Client: Which surface of the target does this antibody Fv cover?

Consultant: It covers one face of an early helix, plus a short helix and a strand from later in the chain. The target is a DUF952 domain-containing protein from an Acidimicrobiia bacterium. All structures and binding outcomes here are computed, with no experiment behind them.

Client: The target sequence is: MAEVCKIMTPEEWEESIAAGKAYVAVSEADLRDGYLHCSSADQVPGTLAKWYGAMDSVVVVTVDTAKLDSEVKWEPNAVGELFPHIYGAIGPEAVAGVEKLRRDSTGELMPIGEGV

The starting design is: VH: EVQLQQSGPELVQPGASVKISCKTSGYDFTKSYMHWVKQSHGKSLEWIGGINLKNGDTSYKQSFKDKATLTVDKSSSTAYMELNSLTSEDSAVYYCATVLFDYWGQGTLVTVSA VL: DILLTQSPAILSVSPGERVSFSCRASQSVTVLLHWFQQRINGSPRLLIEYATSLESGIPSRFSGSGSGTDFTLTINSVESEDIADYYCQQLFEKPFTFGSGTKLEIK

Structure prediction before any mutation:
């Protein structure tokens, strides 16, 4: 599919907005590995459970890969599951959605907002 | 709870300067960014610029680059905007706002009159 | 600079009616568009972030739609407390620009 998801801390997203870019590759894992770690929409729940268990909130940015100047590679993790990796930056033109998640009373990261 | 408390209204003469404060509470001042916005009498909102509260780096809309100076005092959790060489065109309400524009100060009315 | 054009300048409706506010951008801003309410003598209040996401504490009668260049704010059933000016704002690139606003009047 042409869309993938970048999971960010709230601080990372705030820095992206302040700089005028959706994301500059700044996570510890991204810097270490030399590409942006992303997920398909179906992979987001698993990634949140495995890597974001200590976070009270996160931001999930939907990325339109057709709008990237960089290559997206689907590469295996340790058990052979393919995950999307972006070899470059995500500019604002590639931001197709932004969703803020916060832990609910069950401990699950869920979309913010109950209307009235 | 995030709150932004701005200094009170200013009545000044042309050619003077004014310094507006924006004191924050309930917000990690050292990890974010503050915007400043001008609103001329009952009309459109105009982004002036912003300041990185962690390191003091600023950015300005070009038309405000020689008009406004943004600074920060980390020890008091207060951001400042100084407007120089005031003219009647500078009469407006000025707001501070957090990085995502989700929290705003109450506004500071500046009136420049002869 | 990205120009945001809001139309109409004034909406005058009766309580209970559905109303829509239009915002058109001079270039694509993707979904990086916010909507604000400003009551008389008040500060701007964030209603909708990222074109469609309702801010916490905002009544569910408010909704947003659109992406790219055409955006709509909708109040499903207008209430007297909704008398205000409404603004759109883009966060796609600096300078972060605002629309000229639409005034909502209740008959």
């Amino acid at each position: 599919m042409a869309e993938v998801c970048k999971i960010m801390t709230p601080e990372e997203w705030e820095e992206s907005i302040a700089a005028g870019k959706a994301y500059v590759a700044v996570s510890e894992a991204d810097l270490r590995d030399g590409y942006l770690h992303c997920s398909s929409a179906d992979q987001v729940p698993g990634t949140l459970a495995k890597w974001y268990g200590a976070m009270d909130s996160v931001v999930v940015v939907t990325v339109d890969t057709a709008k990237l100047d960089s290559e997206v590679k689907w590469e295996p993790n340790a058990v052979g599951e393919l995950f999307p990796h972006i070899y470059g930056a995500i500019g604002p033109e590639a931001v197709a959605g932004v969703e803020k998640l916060r832990r609910d009373s069950t401990g699950e990261l869920m979309p913010i907002g109950e209307g009235v | 709870e995030v709150q932004l408390q701005q200094s009170g209204p200013e009545l000044v003469q042309p050619g003077a300067s004014v310094k507006i404060s924006c004191k924050t509470s309930g917000y990690d001042f050292t990890k974010s960014y503050m915007h400043w916005v001008k609103q001329s009498h009952g009309k459109s909102l105009e982004w002036i610029g912003g300041i990185n509260l962690k390191n003091g780096d600023t950015s300005y809309k070009q038309s405000f680059k020689d008009k406004a100076t943004l600074t920060v005092d980390k020890s008091s959790s207060t951001a400042y905007m100084e407007l120089n060489s005031l003219t009647s065109e500078d009469s407006a309400v000025y707001y501070c706002a957090t990085v995502l524009f989700d929290y705003w100060g109450q506004g500071t009315l500046v009136t420049v009159s002869a | 600079d990205i120009l945001l054009t809001q139309s109409p300048a004034i909406l005058s409706v009766s309580p209970g009616e559905r109303v829509s506010f239009s915002c058109r951008a001079s270039q694509s801003v993707t979904v990086l568009l916010h909507w604000f309410q400003q009551r008389i003598n008040g500060s701007p209040r964030l209603l909708i972030e990222y074109a469609t996401s309702l801010e916490s504490g905002i009544p569910s009668r408010f909704s947003g739609s659109g992406s790219g260049t055409d955006f709509t704010l909708t109040i499903n059933s207008v209430e007297s407390e909704d008398i205000a000016d409404y603004y759109c704002q883009q966060l796609f690139e600096k300078p972060f620009t605002f629309g000229s606003g639409t005034k909502l009047e209740i008959k």

Consultant: H: and L: mark the binder's heavy and light chains, and target residues have no prefix. Numbering is sequential along each chain. Each design builds on the baseline, the best so far.

Client: What does H:S32->K + L:V31->L + L:F96->R do? L:V31 rests on A96 and G97, while H:S32 grazes E14 and L:F96 grazes I17.

Consultant: The modelled interaction gets much weaker, so the baseline stays. No reliable pose emerges, leaving no contacts to show which substitution is responsible.

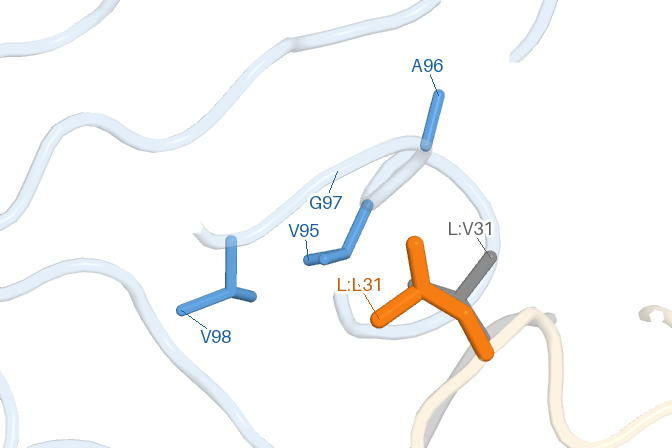
L:V31->L beside A96 and G97, with the old side chain gray, the new one orange and target residues blue. These views use one predicted model apiece and draw its polar contacts as dashes; only those that persist from model to model count as bonds in the text.

Client: And L:F96->S alone, replacing the ring that brushes I17?

Consultant: That design is expected to be a much weaker binder and is dropped. Serine makes no lasting target contact. So faint an original contact hardly explains the loss; perhaps the ring supports the neighbouring loops.

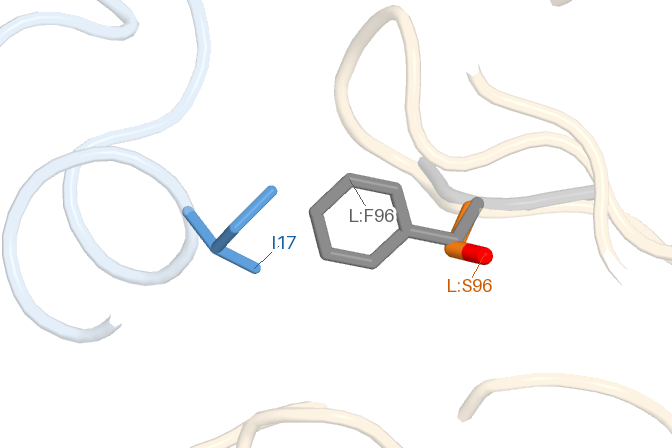
L:F96->S near I17.

Client: What about H:S32->R + H:D102->E + L:K94->L? H:S32 grazes E14, H:D102 has no steady target partner, and L:K94 hydrogen-bonds to the A18 backbone.

Consultant: The modelled interaction gets stronger, and all three enter the baseline. H:R32 forms a salt bridge with E14, L:L94 lies against G20, and L:F96 settles onto I17. H:E102 puts a negative charge near E14, which is normally unfavorable. Better packing or charge pairing may outweigh that, but this design cannot assign the credit.

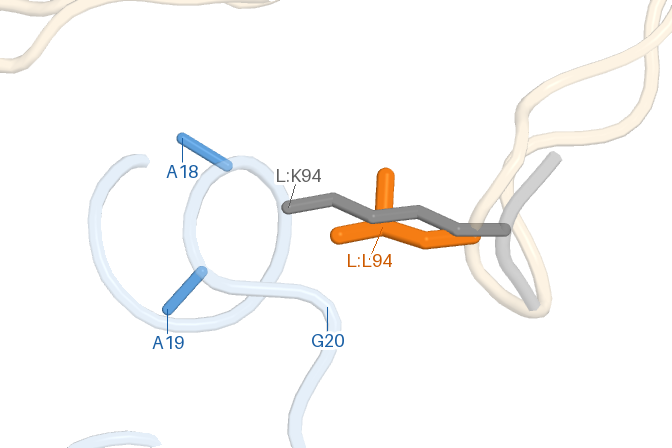
L:K94->L beside A18, A19 and G20.

Client: L:L32, in CDR-L1, leans on W13. How does L:L32->H fare?

Consultant: It is expected to be a far weaker binder, so leucine stays. Histidine touches W13 and V95 and hydrogen-bonds to the P92 backbone, but L:V31 loses G97. The new bond probably cannot repay placing a polar ring in a hydrophobic spot and disturbing its neighbour.

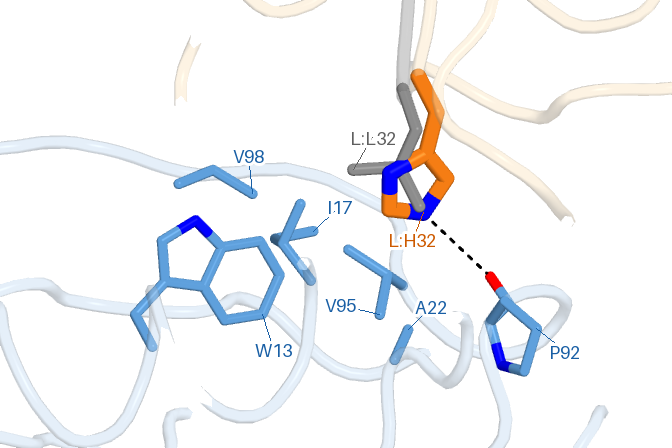
L:L32->H among W13, P92 and V95.

Client: What happens with L:V31->K, where valine sits against A96 and G97?

Consultant: The modelled interaction gets much weaker, and valine remains. Lysine only skims A96. These small strand residues likely suit a compact hydrophobic partner better than a long, charged one.

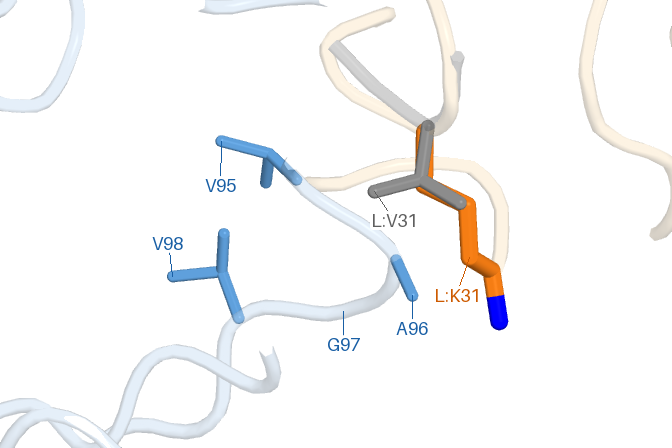
L:V31->K beside A96 and G97.

Client: H:R32 lies against E14 and pairs with its charge. What does the reversal H:R32->S do?

Consultant: Predicted binding is about the same, and the baseline keeps arginine. Serine scarcely reaches E14, so the salt bridge looks dispensable. The earlier gain more likely comes from L:K94->L, H:D102->E or both.

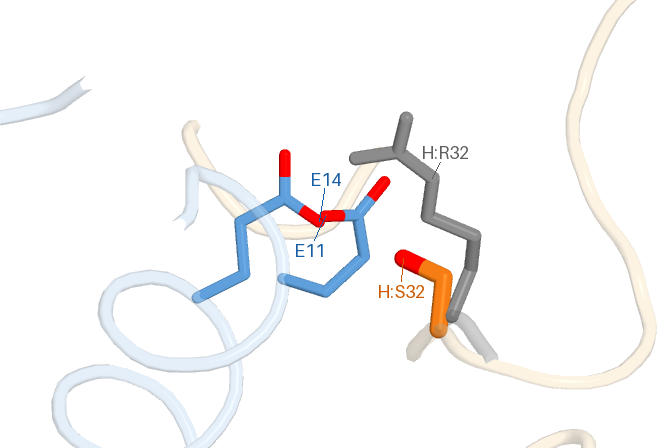
H:R32->S near E11 and E14.

Client: Consider L:Y50->W + L:F92->L + L:L94->D. L:Y50 contacts W13 and V98 and hydrogen-bonds to W13, L:F92 covers P92 and E93, and L:L94 meets G20.

Consultant: A weaker binder is expected, so none is kept. L:W50 touches W13, I17 and V98 but lacks the hydrogen bond. L:L92 holds P92 and loses E93, while L:D94 stays on G20. They add backbone hydrogen bonds to A22 and G20 respectively, which apparently fail to offset the combined side-chain changes.

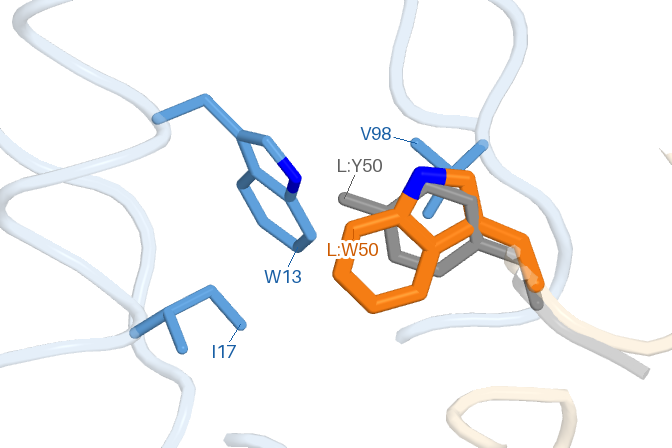
L:Y50->W beside W13, I17 and V98.

Client: And L:T30->S + L:E49->Q + L:F92->I? L:T30 touches E93 and hydrogen-bonds to the V95 backbone, framework residue L:E49 pairs with K100, and L:F92 spans P92 and E93.

Consultant: The modelled interaction gets weaker, leaving the baseline unchanged. L:S30 keeps the hydrogen bond and L:I92 keeps P92, but both lose E93. Neutral L:Q49 hardly meets K100. Lost packing, the lost salt bridge or both could be responsible.

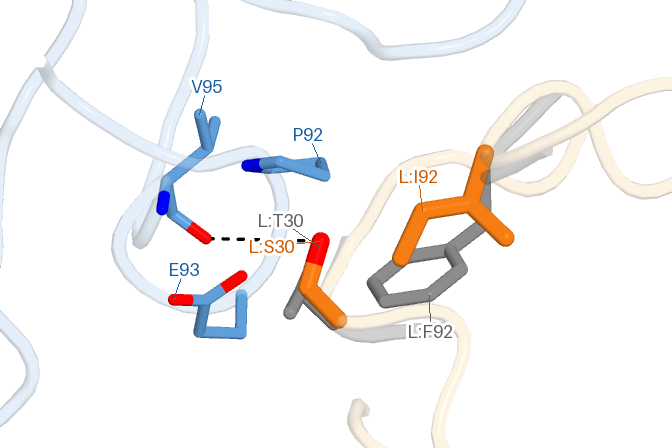
L:T30->S + L:F92->I around P92, E93 and V95.

Client: In CDR-H3, H:V99 presses on E14. What comes of H:V99->G?

Consultant: This design is expected to be a stronger binder and becomes the baseline. Glycine only brushes E14 and A18, but H:Y27 now hydrogen-bonds to E14, and H:Y33 gains both packing and a backbone hydrogen bond there. Removing the side chain seems to give E14 room to settle against CDR-H1.

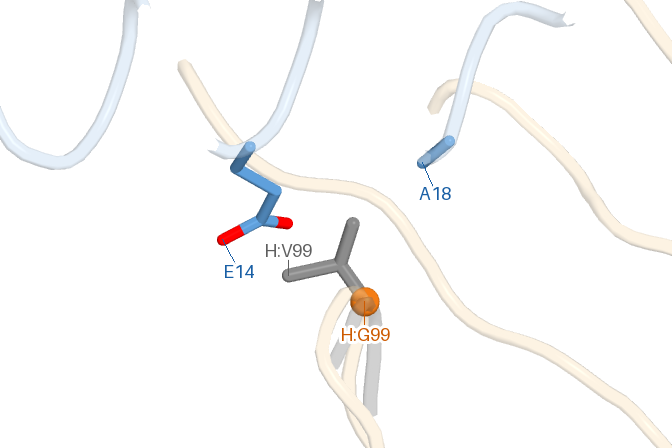
H:V99->G near E14 and A18.

Client: What about H:Y33->R + L:E49->I + L:L94->Y? Besides its backbone bond, H:Y33 covers E14, E15, A18 and A19. L:E49 pairs with K100, and L:L94 touches G20.

Consultant: Here the modelled interaction gets weaker, and the design is set aside. H:R33 adds a salt bridge to E15 but loses A19, L:I49 touches K100 without pairing charges, and L:Y94 shifts to A18. H:R32 gains packing on E11, while H:Y27 loses its E14 bond and H:H35 loses A18. These scattered losses plausibly outweigh the gains.

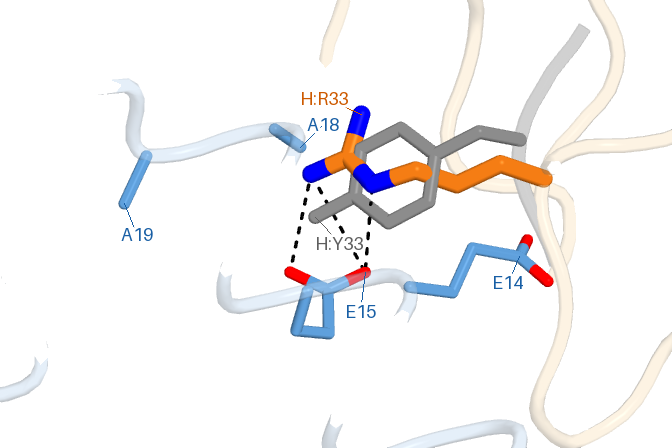
H:Y33->R along E14, E15, A18 and A19.

Client: H:Y27 hydrogen-bonds to E14. How does H:Y27->H compare?

Consultant: The modelled interaction is essentially unchanged, so tyrosine stays. Histidine has no persistent target contact, H:H35 loses A18, and H:L100 loses W13. Those contacts appear to contribute little.

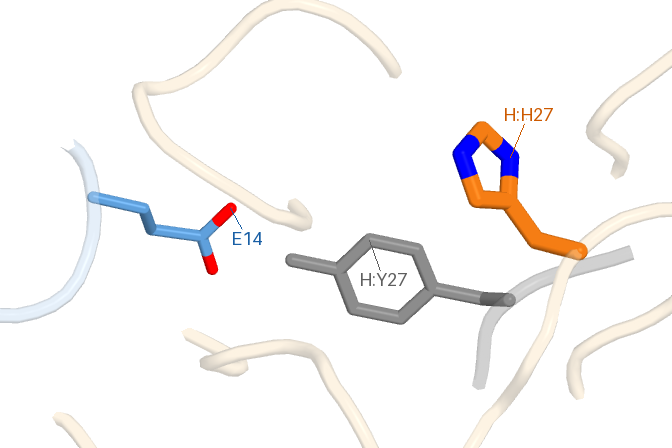
H:Y27->H near E14.

Client: And L:L54->F in CDR-L2, where leucine skims I112, G113 and E114?

Consultant: It is expected to bind about equally well, and the baseline holds. Phenylalanine merely grazes I112 and G113, probably too far out at the rim for added bulk to matter.

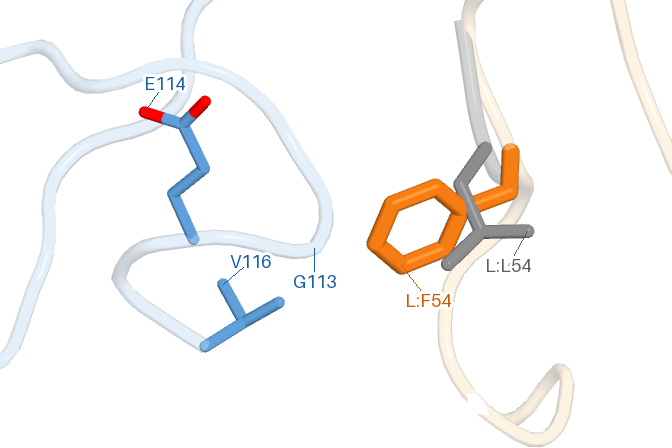
L:L54->F near G113 and E114.

Client: What if H:Y27->F removes just the hydroxyl from the tyrosine that bonds to E14?

Consultant: Predicted binding stays level, and the substitution is not adopted. Phenylalanine makes no steady contact. As with histidine, this suggests that the benefit of H:G99 does not depend on that hydrogen bond.

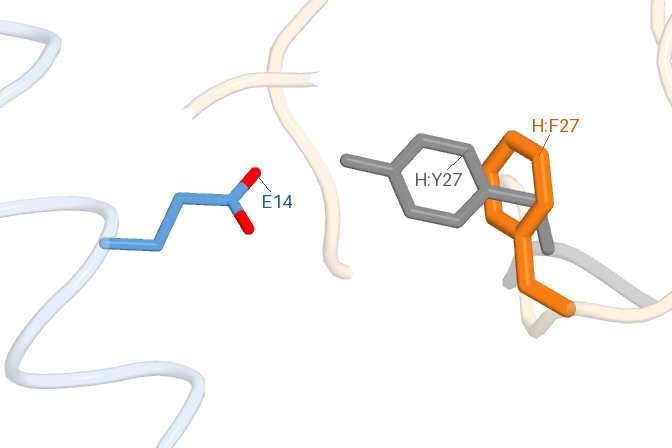
H:Y27->F near E14.

Client: Take H:R32->E + L:S53->I + L:F92->L. H:R32 now forms salt bridges with E11 and E14, L:S53 grazes V98, and L:F92 covers P92 and E93.

Consultant: The result is expected to be a weaker binder and is discarded. H:E32 touches E11 with both bridges gone, L:I53 still only grazes V98, and L:L92 keeps just P92. L:F96 moves from I17 to A18, while H:Y33 loses packing on E14 and H:L100 on W13. Repulsion from the acidic helix may contribute, as may losing the L:F92 ring.

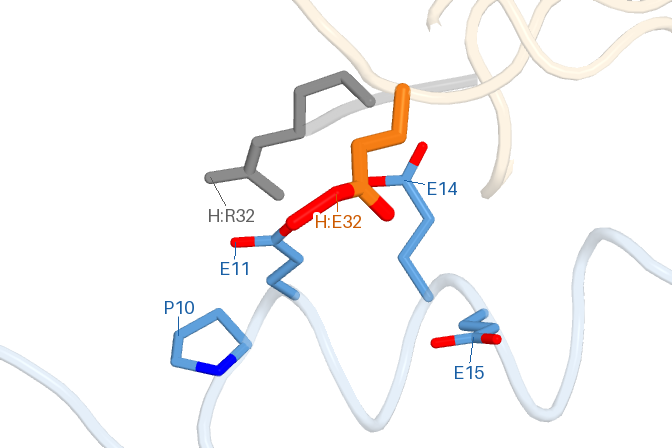
H:R32->E near E11, E14 and E15.

Client: How about L:V31->Y, replacing the valine on A96 and G97 with an aromatic residue?

Consultant: The modelled interaction gets far weaker, so valine is retained. Tyrosine holds only A96, and L:T30 loses its bond to the V95 backbone. Like lysine, it probably is too large for this close fit against the strand.

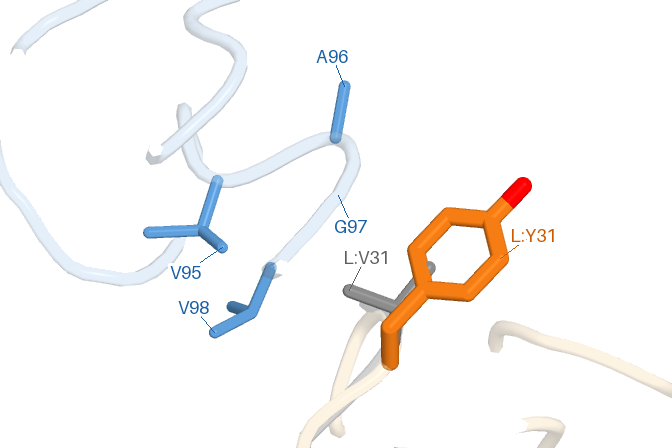
L:V31->Y beside V95, A96 and G97.

Client: And H:Y33->V + L:L32->A + L:Y50->F? H:Y33 covers E14, E15, A18 and A19, L:L32 now touches W13 and I17, and L:Y50 meets V98 and W13, hydrogen-bonding to the latter.

Consultant: A much weaker binder is expected, and the baseline stands. H:V33 keeps the backbone bond but rests only on A18. L:A32 leaves W13 and I17, just brushing Y23. L:F50 touches W13, I17 and V98 without the hydrogen bond. E15 gains a hydrogen bond from H:N52 and a salt bridge from H:K54, which seemingly cannot make up for the combined losses.

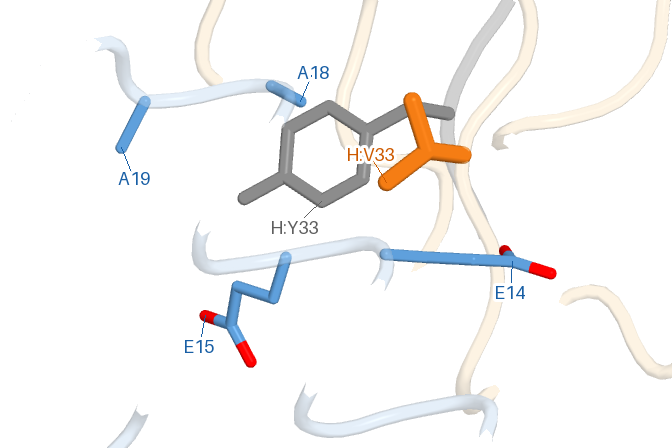
H:Y33->V along E14, E15, A18 and A19.

Client: Which design is best overall?

Consultant: The one carrying H:S32->R + H:V99->G + H:D102->E + L:K94->L. It is expected to be a much stronger binder than the start, with a confidently predicted interface.

Its sequence is: VH: EVQLQQSGPELVQPGASVKISCKTSGYDFTKRYMHWVKQSHGKSLEWIGGINLKNGDTSYKQSFKDKATLTVDKSSSTAYMELNSLTSEDSAVYYCATGLFEYWGQGTLVTVSA VL: DILLTQSPAILSVSPGERVSFSCRASQSVTVLLHWFQQRINGSPRLLIEYATSLESGIPSRFSGSGSGTDFTLTINSVESEDIADYYCQQLFELPFTFGSGTKLEIK

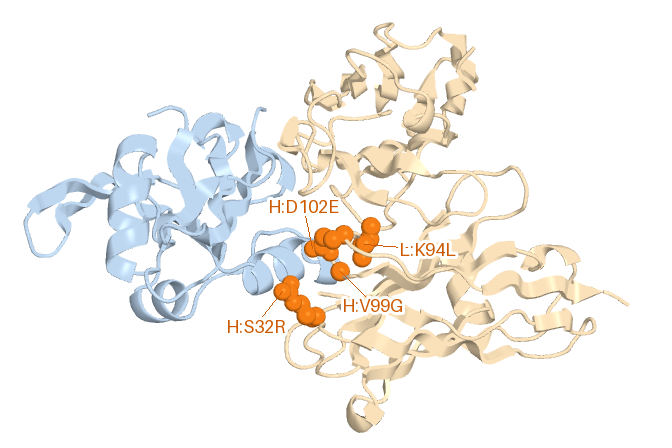
The final complex, with the target pale blue, the binder pale orange and side chains differing from the start as orange spheres.

Client: So what does this target want from a binder?

Consultant: The predictions favor closely fitted hydrophobic side chains on the light chain. Single substitutions make the clearest case for compact L:V31 on A96 and G97, nonpolar L:L32 on W13 and I17, and aromatic L:F96 beside I17. On the heavy chain they favor glycine at H:99, apparently to leave room for E14.

Combined substitutions give less certain support to H:Y33 along the helix, L:Y50 bonding to W13, L:F92 over P92 and E93, acidic L:E49 opposite K100, and L:L94 at G20. H:27 and L:54 tolerate the replacements tried. H:32 accepts arginine or serine, though an acid there is suspect.

The predictions argue against long or bulky residues at L:31, a polar ring at L:32, serine at L:96, and giving up snug packing for extra hydrogen bonds or salt bridges.